Computed design rounds for a 66-residue minibinder against pyrroline-5-carboxylate reductase

The surface covered by the binder combines a strand of the target, I22 to F26, with the loops at its two ends (Y18 and P21 on one side, P27 and N28 on the other) and the helices beside it. Those helices present L13 and S14, then T29, V31 and A32, then a longer face running from E49 through M50, L53, V54, F57 and A58 to K60 and V61. Most of this surface is greasy, but R24, E49 and K60 place charges within it. The target is pyrroline-5-carboxylate reductase from Rhabditomorpha, an enzyme that makes proline, and the sequence used may be a single domain of it.

Target sequence: MKTNGGQASVLRLSAVGYSGPIIRLFPNTAVAIGSGASIICAEPGVSDEMITLVKTFASKVGLCLRVDSRNFNAYGAISGSAPAWVYMFIESLADGGVFAGCSRETALQLAAQTVMGAAEMVLESKEHPAALKDKVCSPGGTTIAGLRELEKSGFRSAIIEAVKAAADRANSMQ

The binder is a minibinder of 66 residues, with one long helix (helix 1) and five strands.

Starting binder sequence: MEVRIVNDGSSEAMQLFAAALLRLAAEQDDFVVKVSDTDVEVTFKADGDRTVTLTAEGDDIFIRID

Backbone model:
């Protein structure tokens, strides 16, 4: 029997006779600095007042979204698993900088700040990420040259498949 | 009124979540923390006149709203 995962916990509570309201919560580690991305959903019988209160409380340490329980694990792959993949991306940007002659320390700081700024632009601008991407890509410039290499390497599909793999794994653990 | 929060994330993420909430509760003049061998209980005033009690027991969080 699995000891992790909210669905296993729901089954465990039912097995010992608990019949009260249950809310599933999936925070990520960035809650520690107030930049978390958490998802919640309610099991049957939870009032809207109750989940709103919990959501308000969880929102004080980052983003907290109520999501459909049927797709909870798919959302969890995005916010729960992807931080590790973003750390890999930050490391890779810094490695590319080192290869190009940058100091490791400065390259890592720039890489982390760049990822944070791009994410914030998406949230704040309300613009589609594709439009923001185009605004950075001048004709014949360095950005589009690097983008071409990412496209050749299957960058987009690698991310899509990572989300699928994480979601499939989470679903198999139920 | 009572609700149970179950953790779908890692134990580390839930511990960080609890710690972050404790830090924010310290900004409230009416919070209380109780710690036992297995449990952490944080009580604070929220949402107007309501009192919210969070109890962490292992990977579970219990919420009682009074």
């Amino acid at each position: 029997m699995k000891t992790n995962g909210g669905q296993a916990s729901v089954l465990r509570l039912s097995a010992v006779g608990y019949s009260g309201p249950i809310i599933r919560l999936f925070p990520n580690t960035a809650v520690a600095i107030g930049s978390g991305a958490s998802i919640i959903c309610a099991e049957p019988g939870v009032s809207d007042e109750m989940i709103t209160l919990v959501k308000t409380f969880a929102s004080k340490v980052g983003l907290c979204l109520r999501v459909d329980s049927r797709n909870f694990n798919a959302y969890g792959a995005i916010s729960g698993s992807a931080p590790a993949w973003v750390y890999m991306f930050i490391e890779s940007l810094a490695d590319g900088g080192v290869f190009a002659g940058c100091s490791r320390e400065t390259a890592l700081q720039l890489a982390a700040q760049t990822v944070m700024g791009a994410a914030e632009m998406v949230l704040e601008s309300k613009e589609h990420p594709a439009a923001l991407k185009d605004k950075v890509c001048s004709p014949g410039g360095t950005t589009i040259a690097g983008l071409r290499e990412l496209e050749k390497s299957g960058f987009r599909s690698a991310i899509i498949e990572a989300v699928k793999a994480a979601a499939d794994r989470a679903n198999s653990m139920q | 009124m009572e609700v149970r929060i179950v953790n779908d994330g890692s134990s580390e993420a839930m511990q960080l979540f609890a710690a972050a909430l404790l830090r924010l509760a310290a900004e409230q003049d009416d919070f209380v923390v109780k710690v036992s061998d297995t449990d952490v209980e944080v009580t604070f005033k929220a949402d107007g006149d309501r009192t919210v009690t969070l109890t962490a027991e292992g990977d579970d969080i219990f919420i009682r709203i009074d």

All structures and binding outcomes described here came from a structure prediction model; none was measured in a laboratory. For the starting binder, the model did not settle on a trustworthy placement against the target. Each round below altered the best design so far and was compared with it.

Round 1 made one substitution, L24→K, in helix 1 of the binder. The change was predicted to bind better, and it was carried forward. With no reliable placement for the parent, the contacts of L24 are unknown. In the new model K24 sat at the margin of the interface, only lightly touching the target's K60 and V61. A charged side chain may suit such an exposed spot better than a greasy one, but K60 is also positive, so these contacts do not really explain the gain.

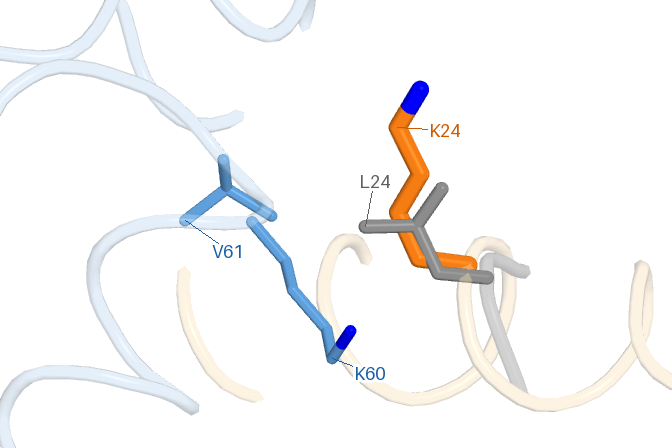
Close-up of L24→K, with the old side chain in gray, the new one in orange and the target's K60 and V61 in blue. In every panel, a dashed line is a polar contact in that particular model; some don't hold up in repeat predictions, and the text doesn't count them.

Round 2 combined E2→L and N7→H, both in strand 1, with F17→I in helix 1. The trio was inferior by the score, and the best design so far was kept. Before the change, E2 lightly touched the target's Y18, P21 and M50, and N7 did the same with G5, G6, L25 and P27. F17 was far more engaged, lying against L25, P27, V31, A58 and V61. The variant had no dependable placement, so its contacts cannot be read. Isoleucine is smaller than phenylalanine and not aromatic, which may have cost contact in that greasy pocket, but the round does not separate the three changes.

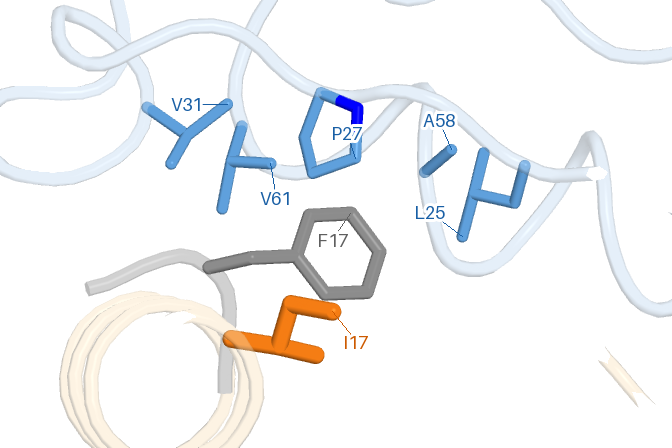
Close-up of F17→I with the target's L25, P27, V31, A58 and V61.

Round 3 paired E2→K in strand 1 with I65→L in strand 5. Together they were predicted to bind worse, and neither was kept. E2 had made only slight contact with the target's Y18, P21 and M50, while I65 had rested on M50 and L53. The model again gave no placement firm enough to show what replaced those contacts. The lysine reversed the charge at position 2, whereas leucine is about as greasy as isoleucine, so the first change looks the likelier burden, though the pair was never split.

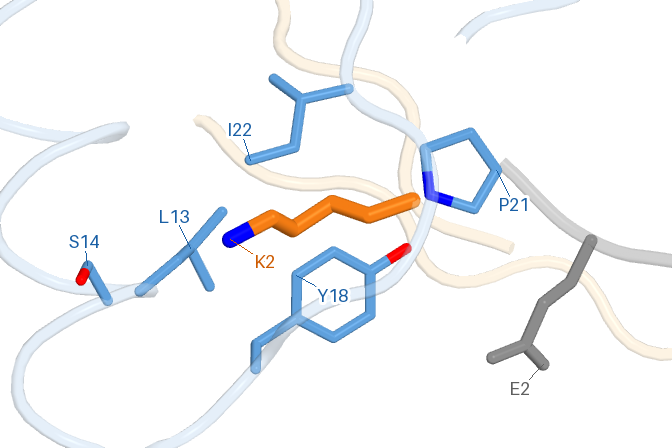
Close-up of E2→K, laid onto the earlier design's pose, with the target's L13, S14, Y18, P21 and I22.

Round 4 brought in R4→Y and V6→K in strand 1, along with F31→Y in strand 2. This set was predicted to boost binding, and all three substitutions joined the best design so far. R4 had lain against the target's L13 and Y18; Y4 kept both and added I22. V6 had covered G6, S9, I22 and R24, and K6 gave up that side-chain contact while also placing a positive charge near R24. The backbone hydrogen bonds of both positions, to P21 and I23 from residue 4 and to I23 and L25 from residue 6, were unchanged. F31 had no lasting contact, but Y31 settled against K60. Elsewhere, the binder's I5 gained I23 and F62 gained Y18, while D8 lost G6 and D60 lost a salt bridge with R12. The added aromatic contact may have outweighed the losses, but credit cannot be assigned to any one change.

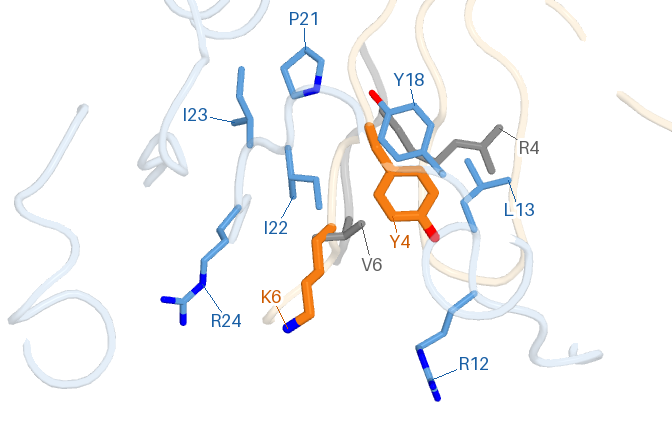
Close-up of V6→K and R4→Y with the target's R12, L13, Y18, P21, I22, I23 and R24.

Round 5 tried I5→V in strand 1. By the score it was about level with its parent, and the best design so far stayed as it was. I5 had packed against the target's I23, L25 and V54; V5 held on to L25 and V54 but let go of I23. Valine is only slightly smaller and just as greasy, which probably accounts for the near-equal result.

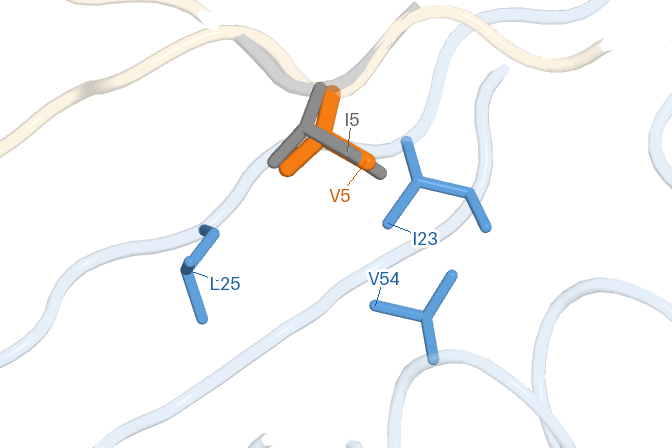
Close-up of I5→V with the target's I23, L25 and V54.

Round 6 put A13→S and A20→D into helix 1 and L54→K into strand 4. The combination was predicted to be severely damaging and was dropped. A13 had rested on the target's P27 and N28, and A20 on V61, while L54 had no lasting contact. The variant could not be placed with confidence. Aspartate brings both charge and extra size to a spot where a small alanine had met a greasy valine, a plausible source of trouble, though the other two changes may have contributed.

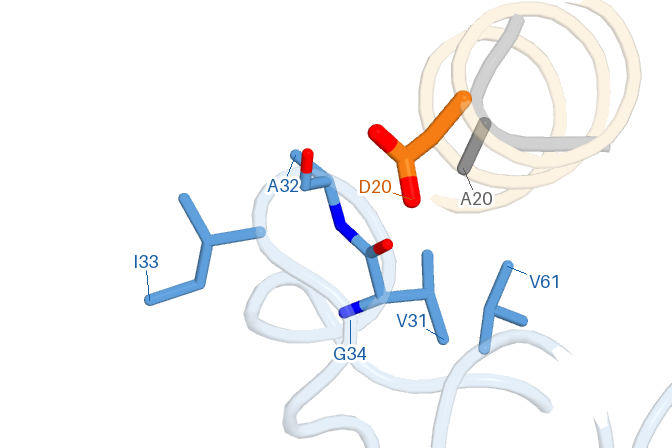
Close-up of A20→D with the target's V31, A32, I33, G34 and V61.

Round 7 tested F62→V in strand 5. The substitution was predicted to diminish binding, so F62 remained. The phenylalanine had packed against the target's Y18, and the valine made no lasting contact with the target at all. A smaller side chain without an aromatic ring probably could not replace that ring-to-ring contact.

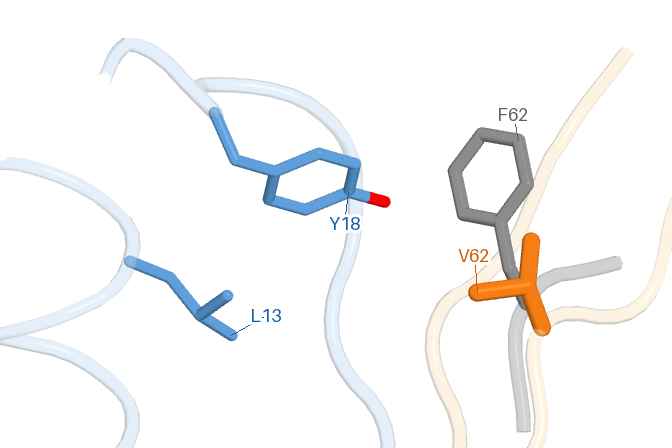
Close-up of F62→V with the target's L13 and Y18.

Round 8 joined A13→I in helix 1 to G58→T in a loop. The pair was inferior by the score and was not adopted. A13 had lain on the target's P27 and N28, and G58 had no steady partner. No reliable placement came out for the variant. Isoleucine is much bulkier than alanine and may have crowded the helix against that loop, but the threonine at position 58 could also have played a part.

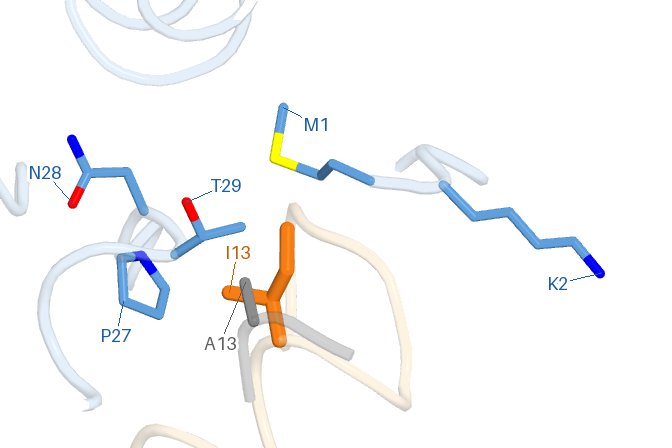
Close-up of A13→I with the target's M1, K2, P27, N28 and T29.

Round 9 returned to position 20 in helix 1 with A20→L alone. It was predicted to bind far worse, and the alanine was retained. A20 had sat against the target's V61, and with leucine the model lost its confident placement. Leucine is greasy and should not object to valine on chemical grounds, so size is the likelier problem: there may be little room between the helix and the target here.

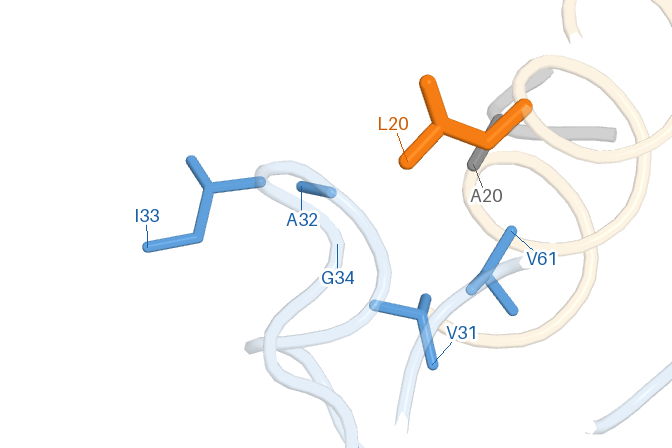
Close-up of A20→L with the target's V31, A32, I33, G34 and V61.

Round 10 made the same exchange, alanine to leucine, further along helix 1: A25→L. This one was superior by a wide margin in the score and became part of the best design so far. A25 had no steady contact, whereas the binder's new L25 packed against the target's F57. Around it, the binder's M1 gained E49, L21 gained K60, and Q28 formed a hydrogen bond to K60; only the contact of I5 with I23 was lost. A larger greasy side chain probably filled space that alanine had left open beside the phenylalanine.

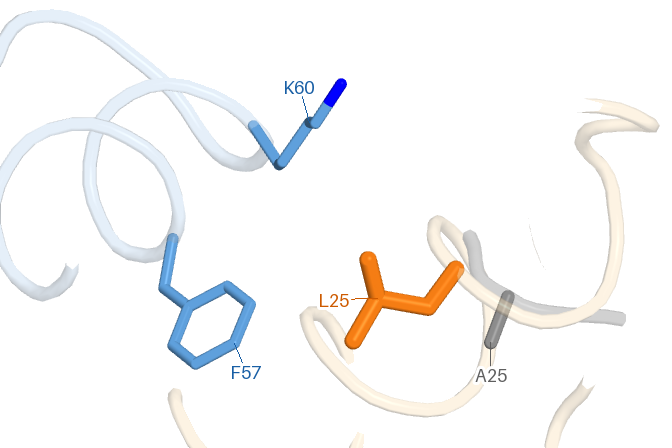
Close-up of A25→L with the target's F57 and K60.

Round 11 revisited position 17 in helix 1, with F17→E as its only change. The result was predicted to be far worse, and F17 was kept. The phenylalanine had been in contact with the target's L25, P27, V31, A58 and V61, and the glutamate variant had no trustworthy placement. Putting a negative charge among such greasy neighbors is a likely reason for so large a drop.

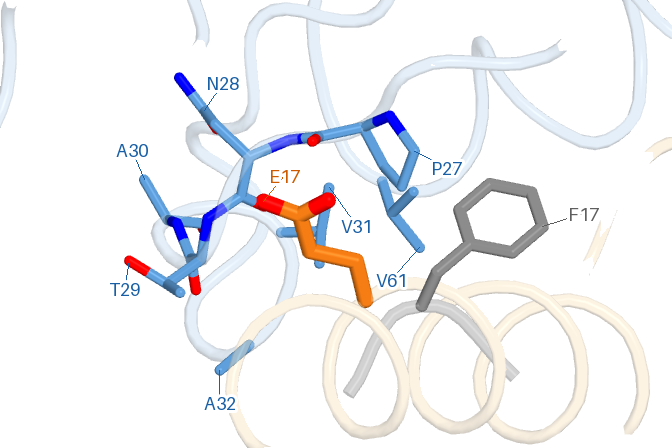
Close-up of F17→E, laid onto the earlier design's pose, with the target's P27, N28, T29, A30, V31, A32 and V61.

Round 12 placed a proline in the loop after helix 1, Q28→P. It was predicted to bind worse, and the glutamine stayed. Q28 had made a hydrogen bond to the target's K60, and P28 had no steady contact, although the binder's L25 now also packed on K60. Proline's side chain cannot form hydrogen bonds, so the loss of that polar link is a reasonable explanation.

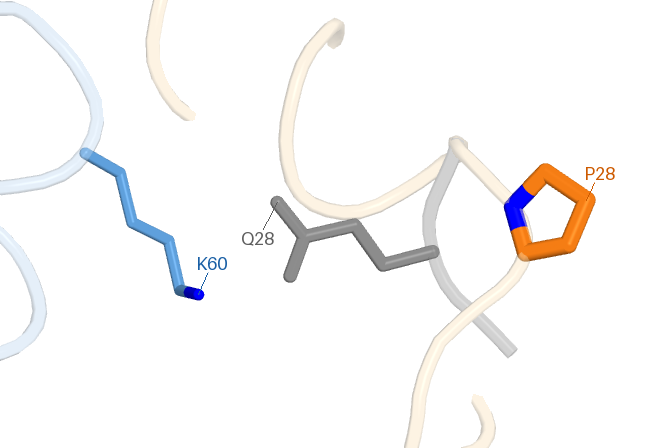
Close-up of Q28→P with the target's K60.

Round 13 combined A18→K in helix 1 with R50→N in strand 4. The two were predicted to be tolerated, with no clear change in the outcome, and the best design so far was left alone. Neither A18 nor K18 had a lasting target contact. R50 had formed a salt bridge with the target's E49, and N50, which is uncharged, made no steady contact. That salt bridge may therefore contribute little, unless the lysine quietly made up for its loss.

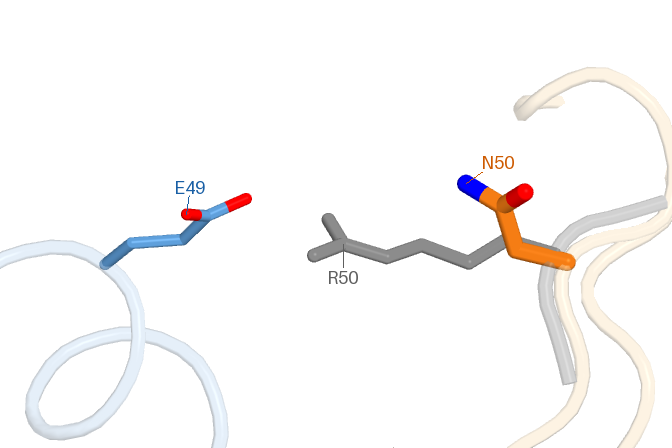
Close-up of R50→N with the target's E49.

Round 14 joined D8→E, in the loop after strand 1, to I65→L in strand 5, the latter seen earlier beside E2→K. The pair was predicted to be advantageous, and both were carried forward. E8 kept the salt bridge with the target's R24, the contacts with R24, F26 and F72, and the backbone hydrogen bond to L25, and it also packed against L25. At position 65 the contact moved from L53 to E49 and M50, while the binder's I63 lost F57. Glutamate has the same charge as aspartate with a longer reach, which may have helped, but the share owed to each change is unknown.

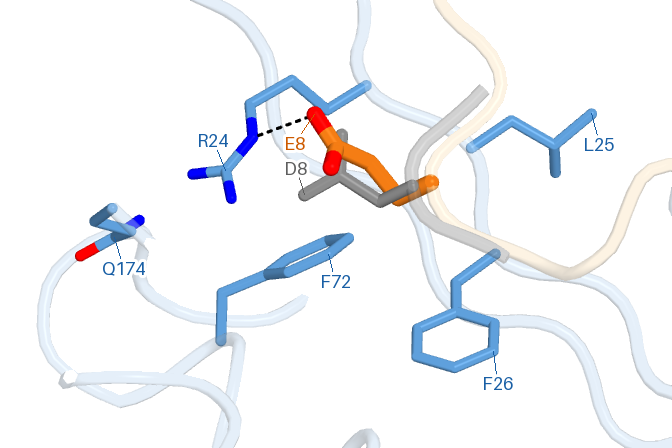
Close-up of D8→E with the target's R24, L25, F26, F72 and Q174.

Round 15 changed both ends of helix 1's neighborhood: M1→G at the start of strand 1 and Q28→D in the loop after the helix. The double change was superior by the score and was adopted. M1 had packed on the target's E49 and M50, and G1 retained only a light touch on M50. At position 28, the hydrogen bond to K60 gave way to a salt bridge with the same lysine. The pairing of opposite charges probably helped more than the lost methionine contact hurt, though the two were not tested apart.

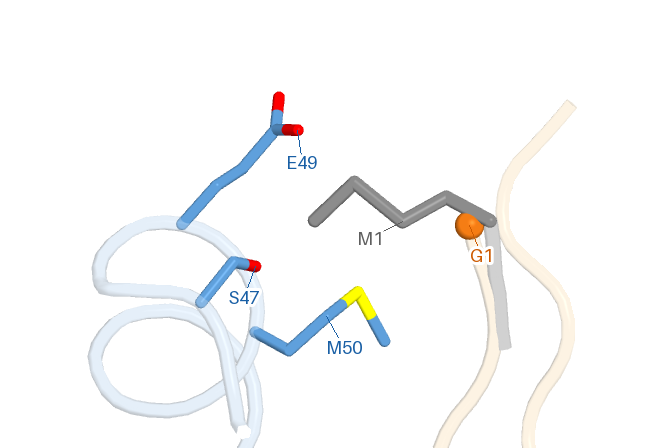
Close-up of M1→G with the target's S47, E49 and M50.

Round 16 altered two neighbors of the target's K60 at once, with D28→Y in the loop and Y31→D in strand 2. The outcome was predicted to be far worse, and the best design so far was unchanged. D28 had held K60 by a salt bridge, and Y31 had both packed on it and hydrogen-bonded to it. Y28 kept only a hydrogen bond to K60, and D31 had no steady contact. Elsewhere, the binder's Y4 exchanged L13 for I22, K6 gained I22, F62 gained S14, and L65 lost M50. Weaker engagement of K60 is the likeliest cause, but the wider shifts may also matter.

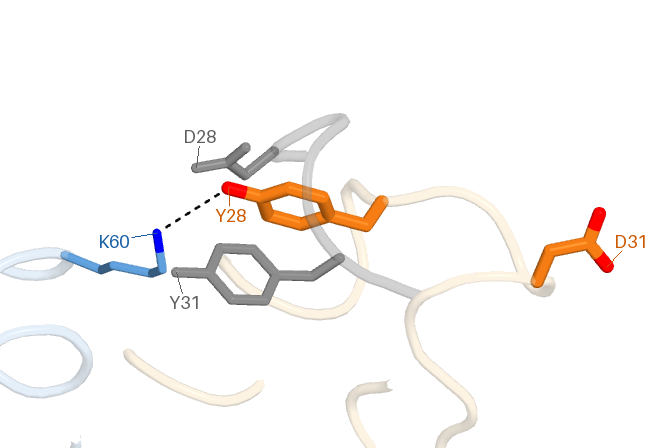
Close-up of Y31→D and D28→Y, with the old binder laid onto the new pose, and the target's K60.

The design that emerged from round 15 was the best overall, and it was predicted to bind far better than the starting binder, with a confidently modelled interface.

Final binder sequence: GEVYIKNEGSSEAMQLFAAALLRKLAEDDDYVVKVSDTDVEVTFKADGDRTVTLTAEGDDIFIRLD

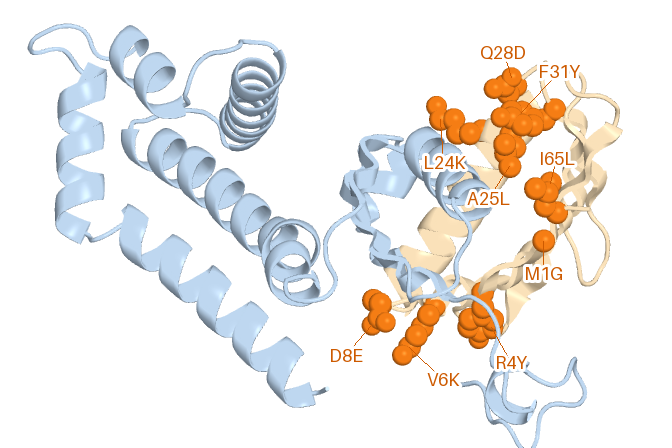
The whole final complex, with the target in pale blue, the binder in pale orange and the side chains that differ from the start as orange spheres.

The predictions favor a binder that joins strand 1 to the target's I22 to F26 strand through backbone hydrogen bonds and lays helix 1 across the greasy surface beside it. In strand 1, position 5 wants a greasy side chain, with isoleucine and valine scoring about alike. Y4 and K6 arrived together with Y31, so their separate worth is open. Position 8 wants an acid to pair with R24; glutamate replaced aspartate in a successful round, but alongside another change.

On helix 1, position 17 favors a large aromatic side chain. Glutamate alone was heavily penalized there, while isoleucine failed only in company. Position 20 needs to stay small, since leucine alone was strongly disfavored and aspartate appeared in a failed group. Alanine also looks the safer choice at position 13, though serine and isoleucine were each tested only with other changes. Position 25, by contrast, clearly favors leucine, which reaches F57.

The target's K60 calls for polar or negative partners. Proline at position 28 was unfavorable, and aspartate there with tyrosine at 31 is the arrangement the predictions prefer, while exchanging the two residue types was costly. In strand 5, position 62 favors phenylalanine against Y18, and leucine at 65 is acceptable in the right setting, having appeared in both a losing and a winning pair. The salt bridge from R50 to E49 seems optional. What the predictions advise against most strongly is charge at position 17 and bulk at position 20.